# Reading a nanobody interface, mutation by mutation

A tryptophan on one strand of a phage head-tail adapter protein from Alphaproteobacteria was the landmark of this binding site. The site also held a second tryptophan, a stretch of leucines and alanines, and several arginines. The binder set against it was a nanobody of 116 residues.

Target sequence: MADELAGALNQRVAIETWVAARDAAGADTGHWQAAGPAYAAVVPDGAGGVAGEARRSRRRWLVTLRAPTVVSLTSRLIWNGRYLAVLAVESDPRRPDRVQLRCEGREA

Starting nanobody: EVQLVESGGGLVQPGRSLTLSCAASGFTVSNNVMGWYRQAPGKQRELVAAIVSGNTDYADSVKGRFTISRDNAKNSIYLQMNSLRPEDTALYYCAALDREKWRLYWGQGTQVTVSS

Every structure and binding outcome here came from computation, and none was measured. Residues are numbered sequentially along each chain, without an antibody numbering scheme.

In the starting model, the binder's third binding loop, CDR3, lay against that landmark, target W32, and reached target W18, R58 and R106. Residues from CDR1 and CDR2 gathered around L73, on a target loop. Each design below was made from the parent sequence, meaning the best one up to that point, and compared with it.

Design 1. The mutations were V52→L in CDR2 and W102→E in CDR3, and the predicted hold on the target was looser. In the parent, binder V52 had touched target L73 and L87. Binder W102 had rested against target W32, R76, Y83 and A85, with a backbone hydrogen bond to W32. The variant could not be placed reliably on the target. Trading a broad aromatic ring for a charged group was a plausible cause, although the two mutations were not separated.

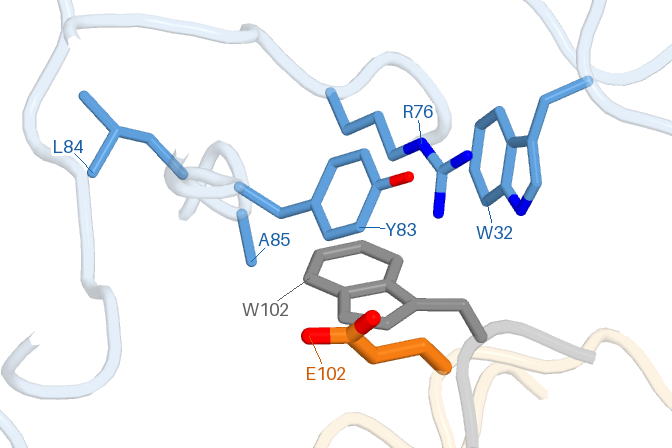
W102→E near target W32, R76, Y83 and A85, with the old side chain in gray, the new one in orange and target residues in blue. Throughout, dashed lines are the polar contacts of just the one model drawn; the discussion ignores those that don't recur across predictions.

Design 2. Relative to the parent sequence, E100→S in CDR3 made the nanobody a poorer predicted binder. Binder E100 had formed salt bridges with target R58 and R106. Serine is short and uncharged, so it could not offer the arginines the same pairing. No dependable model of the complex emerged, but this single mutation suggested that the negative charge mattered.

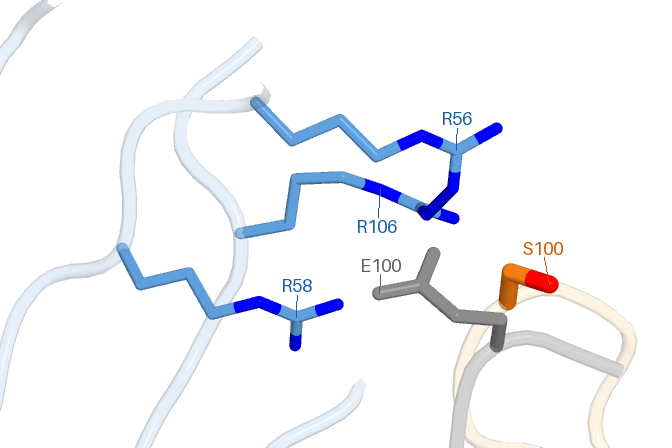
E100→S with target R56, R58 and R106.

Design 3. With W102→Q alone, predicted binding went down. Glutamine can form hydrogen bonds, but it lacks the flat surface that the binder's tryptophan had spread across target W32, R76, Y83 and A85. The variant's position was uncertain, so lost packing was an inference from the parent's contacts.

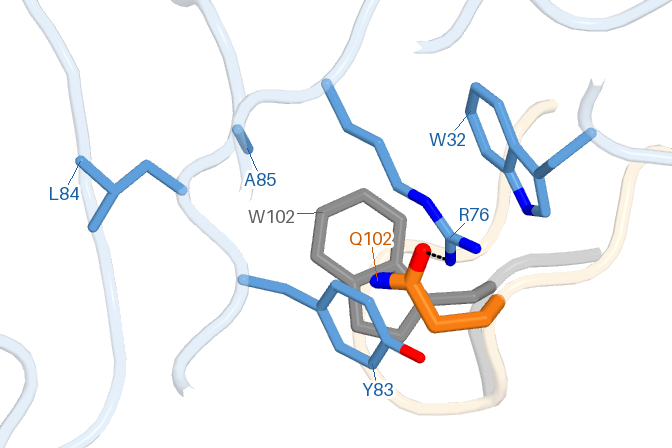
W102→Q beside target W32, R76, Y83, L84 and A85.

Design 4. As far as predicted binding went, L97→N with W102→L was severely detrimental. Both CDR3 residues had leaned on target W32, and the new design had no well-defined placement. Leucine kept position 102 hydrophobic but made it smaller, while asparagine made position 97 polar. Together they probably removed much of the nonpolar cover around the target's tryptophan.

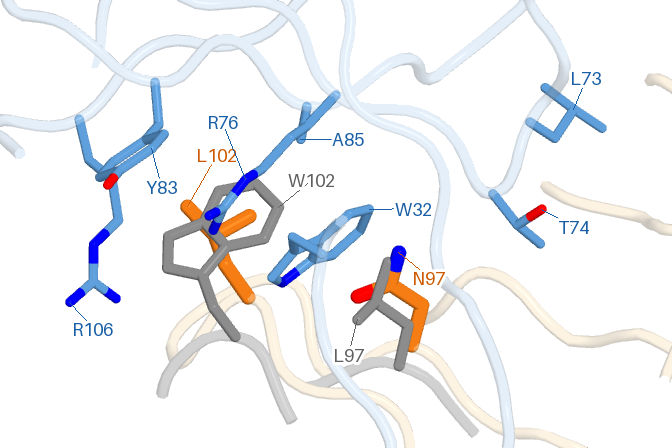
L97→N and W102→L among target W32, T74, R76, Y83 and A85.

Design 5. L104→M in CDR3 was worth a look, because it greatly improved predicted binding. Methionine lay against target W18, just as leucine had. Elsewhere, binder W102 gained contact with target L84, and binder Y37 stopped packing against target T74. Binder R99 lost both an unfavorable approach to target R58 and a salt bridge with target E104. The flexible, unbranched methionine may have fitted the ring of W18 more comfortably, but the contacts did not explain so large a gain. This design became the parent sequence.

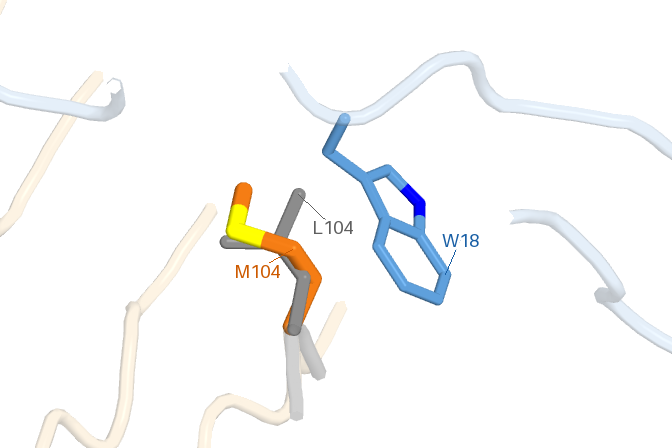
L104→M next to target W18.

Design 6. The mutations were D57→L in CDR2 and W102→D, and the modelled hold was far looser. Binder D57 had touched target L73 and V89, whereas leucine reached only L73. Aspartate at 102 still touched and hydrogen-bonded to target W32, and it made a salt bridge with R76, but it gave up Y83, L84 and A85. Binder V33 also lost target L73, and binder Y37 lost its hydrogen bond to target T74. The new charge pair apparently could not make up for these losses.

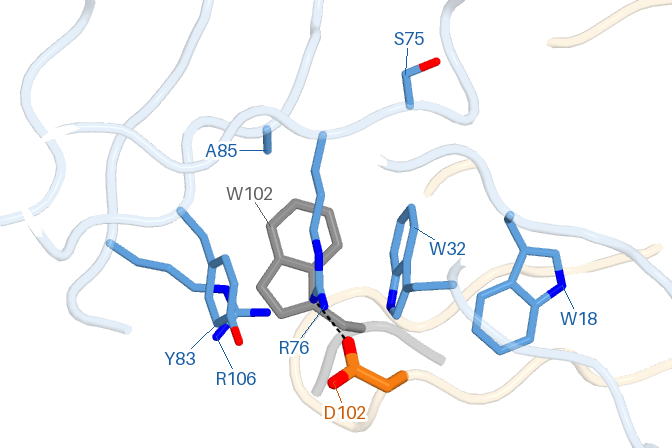
W102→D with target W32, R76, Y83 and A85 among the surrounding residues.

Design 7. Relative to the parent sequence, N55→Y in CDR2 with W102→N gave a much poorer predicted binder. Binder N55 had hydrogen-bonded to the backbone of target L87 and touched A88, while binder W102 had covered the patch around target W32 and Y83. The model offered no trustworthy arrangement for the variant. With both loops altered at once, the loss could not be divided between them.

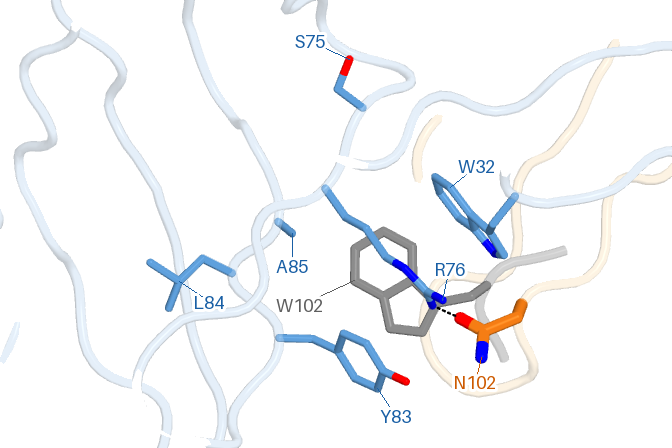
W102→N near target W32, R76, Y83, L84 and A85.

Design 8. With N31→S in CDR1, predicted binding stayed about where it was. Neither asparagine nor serine made a lasting contact with the target, so exchanging one small polar residue for another presumably left the interface undisturbed. The parent sequence remained that of design 5.

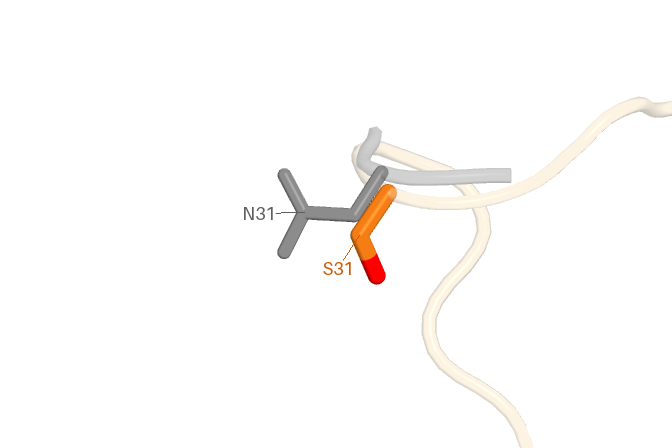
N31→S, with no target residue close enough to be drawn.

Design 9. As far as computed binding went, D57→Y was detrimental. Tyrosine kept this CDR2 position's contacts with target L73 and V89 and added S72, so the contacts alone did not account for the decline. The bulky ring may have sat awkwardly against the target loop. Touching more of a target does not guarantee a better fit.

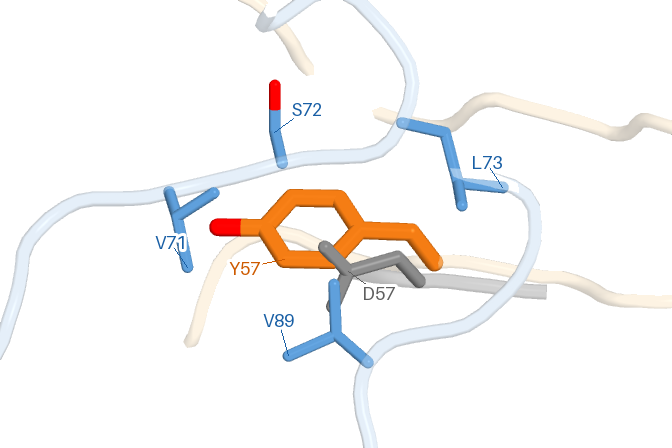
D57→Y beside target V71, S72, L73 and V89.

Design 10. V52→T with W102→Q was worth a look, because it sharply impaired predicted binding. Threonine kept valine's contacts with target L73 and L87 and added a hydrogen bond to the L87 backbone. Glutamine retained the backbone hydrogen bond to target W32, touched R76 and Y83, and hydrogen-bonded to R76, but no longer packed against W32, L84 or A85. The nanobody shifted, and its N55 lost the bond to target L87. As in design 6, new polar contacts seemed a poor exchange for aromatic packing, though threonine may have contributed to the drop.

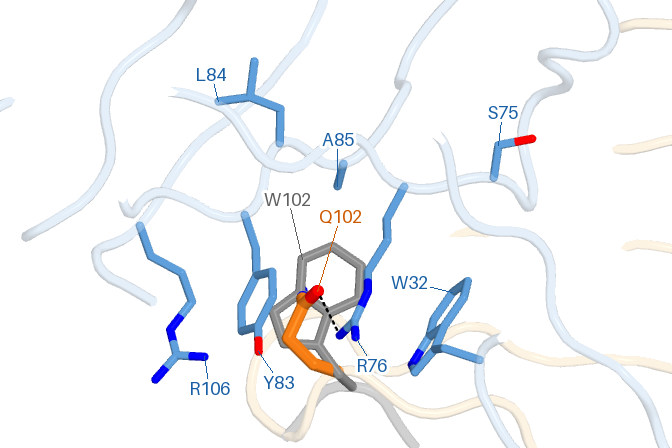
W102→Q among target W32, R76, Y83, L84 and A85.

Design 11. The mutations were V33→E in CDR1 and N55→Q, and the predicted grip was much looser. Binder V33 had touched target L73; glutamate touched S72 and L73 and hydrogen-bonded to the L73 backbone. However, the whole nanobody sat differently. Its residue 55 had left target L87 and A88 and now only grazed W18, V19 and A20. A charge beside the target's leucine, a longer amide at 55, or both may have disfavored the original arrangement.

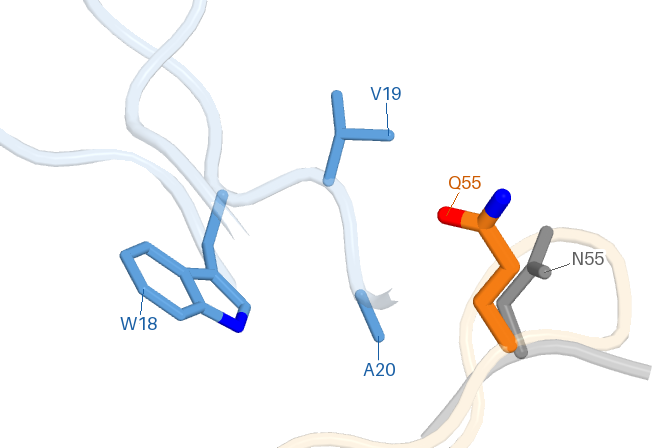
N55→Q near target W18, V19 and A20, with the old binder laid onto the new pose.

Design 12. Relative to the parent sequence, L97→S with W102→P made a far poorer binder in the prediction. Binder L97 had contacted target W32 and T74, and binder W102 had met target W32 through both ring and backbone. The variant found no clear seat on the target. Both mutations removed nonpolar surface, and proline, which restricts the backbone and has no amide hydrogen, may also have distorted CDR3.

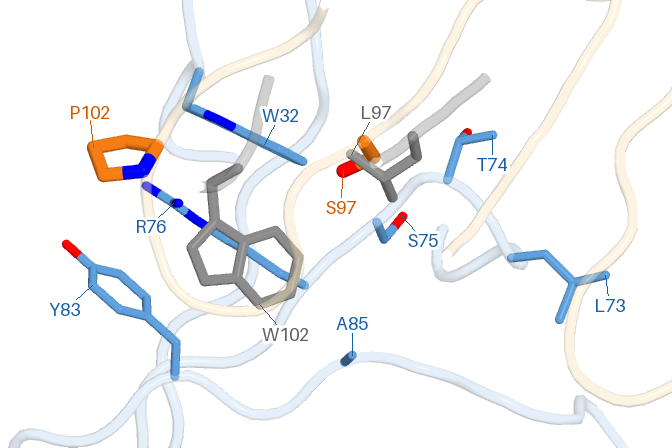
L97→S and W102→P with target W32, T74, R76, Y83 and A85.

Design 13. With N31→S and E100→D together, predicted binding went up. Binder residue 31 still had no stable target contact, and aspartate kept glutamate's salt bridges with target R58 and R106. Binder W102 exchanged target L84 for R106, while binder R99 came near the like charge of that arginine. Since N31→S alone had been neutral on the same parent, E100→D was the likely source of the gain, perhaps because it held the same charge on a shorter, less mobile side chain. Both mutations entered the parent sequence.

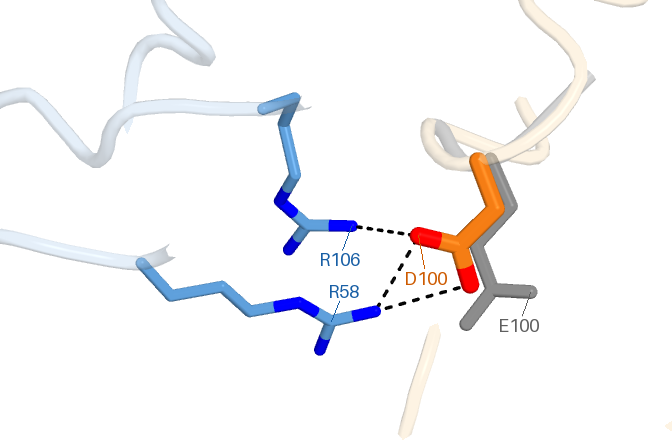
E100→D with target R58 and R106.

Design 14. As far as modelled binding went, N55→Y with M104→G was strongly detrimental. Tyrosine still touched target A88 but lost asparagine's hydrogen bonds to the target's L87 backbone and R102. Glycine, lacking the side chain that had rested on target W18, merely brushed W18 and D28. Binder L97 picked up target W18 and binder W106 bonded to target D28, while binder Y37 lost its bond to target T74. Either mutation could have driven the decline.

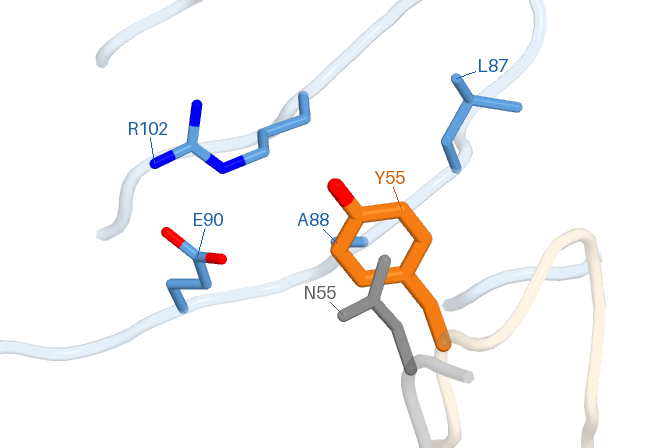
N55→Y beside target L87, A88, E90 and R102.

Design 15. V52→L with N55→R was worth a look, because it left predicted binding essentially unmoved. Leucine touched target L73 and L87 as valine had. Arginine stayed against target A88 and replaced asparagine's hydrogen bonds with a salt bridge to target E90, but it also approached the positively charged target R102. These gains and costs may have cancelled. Neither mutation was carried forward.

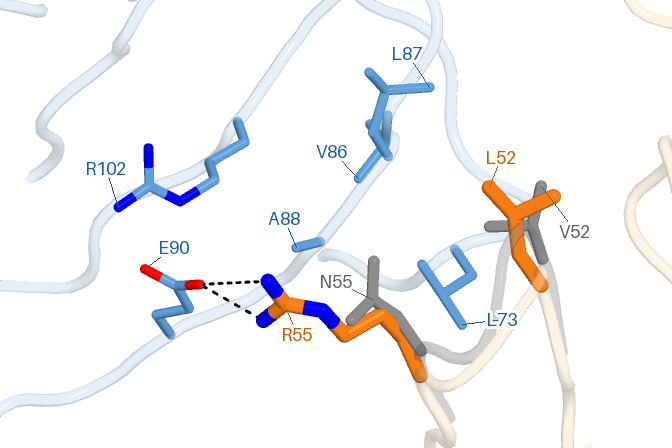
V52→L and N55→R among target L73, L87, A88, E90 and R102.

Design 16. The mutations were N32→Y in CDR1 and M104→F, and the predicted hold was tighter. Binder residue 32 had no persistent target contact before or after. Methionine at 104 had touched only target W18, whereas phenylalanine reached W18, W32 and T74. An aromatic ring meeting both target tryptophans was a reasonable explanation, although no design tested it apart from N32→Y. Both mutations were kept.

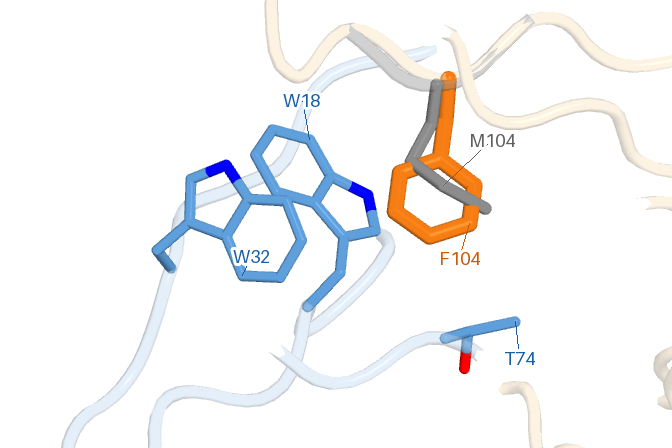
M104→F with target W18, W32 and T74.

Design 16 was the best of the series, with predicted binding far better than that of the start. It differed from the starting nanobody by N31→S, N32→Y, E100→D and L104→F.

Final nanobody: EVQLVESGGGLVQPGRSLTLSCAASGFTVSSYVMGWYRQAPGKQRELVAAIVSGNTDYADSVKGRFTISRDNAKNSIYLQMNSLRPEDTALYYCAALDRDKWRFYWGQGTQVTVSS

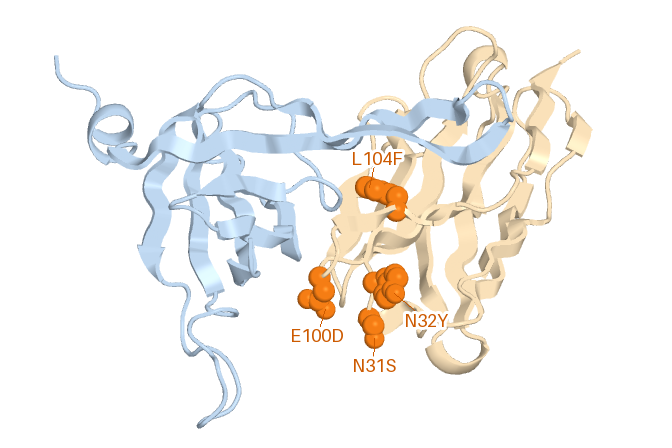
The whole final complex, with the target in pale blue, the binder in pale orange and the side chains that differ from the start as orange spheres.

Taken together, the predictions favored a CDR3 that brought large hydrophobic side chains to the target's tryptophans. Binder W102 covered target W32, R76, Y83 and A85, and every design that replaced it fared worse, although only glutamine was tested alone. At binder position 104, against target W18, methionine was much preferred to leucine, and phenylalanine appeared in the best design. Binder L97 added packing on target W32. Position 100 called for an acid facing target R58 and R106, with aspartate apparently the better length.

Around target L73, the favored design kept the binder's compact V33, A50, V52 and D57, with N55 hydrogen-bonded to the backbone of target L87. Leucine at 52 and arginine at 55 were tolerated as a pair. In the framework, binder Y37 supplied a hydrogen bond to target T74. The predictions argued against removing the ring at 102, dropping the charge at 100 or putting tyrosine at 57. On the weaker evidence of paired mutations, they also disfavored glutamate at 33, tyrosine or glutamine at 55, a small polar residue at 97 and glycine at 104.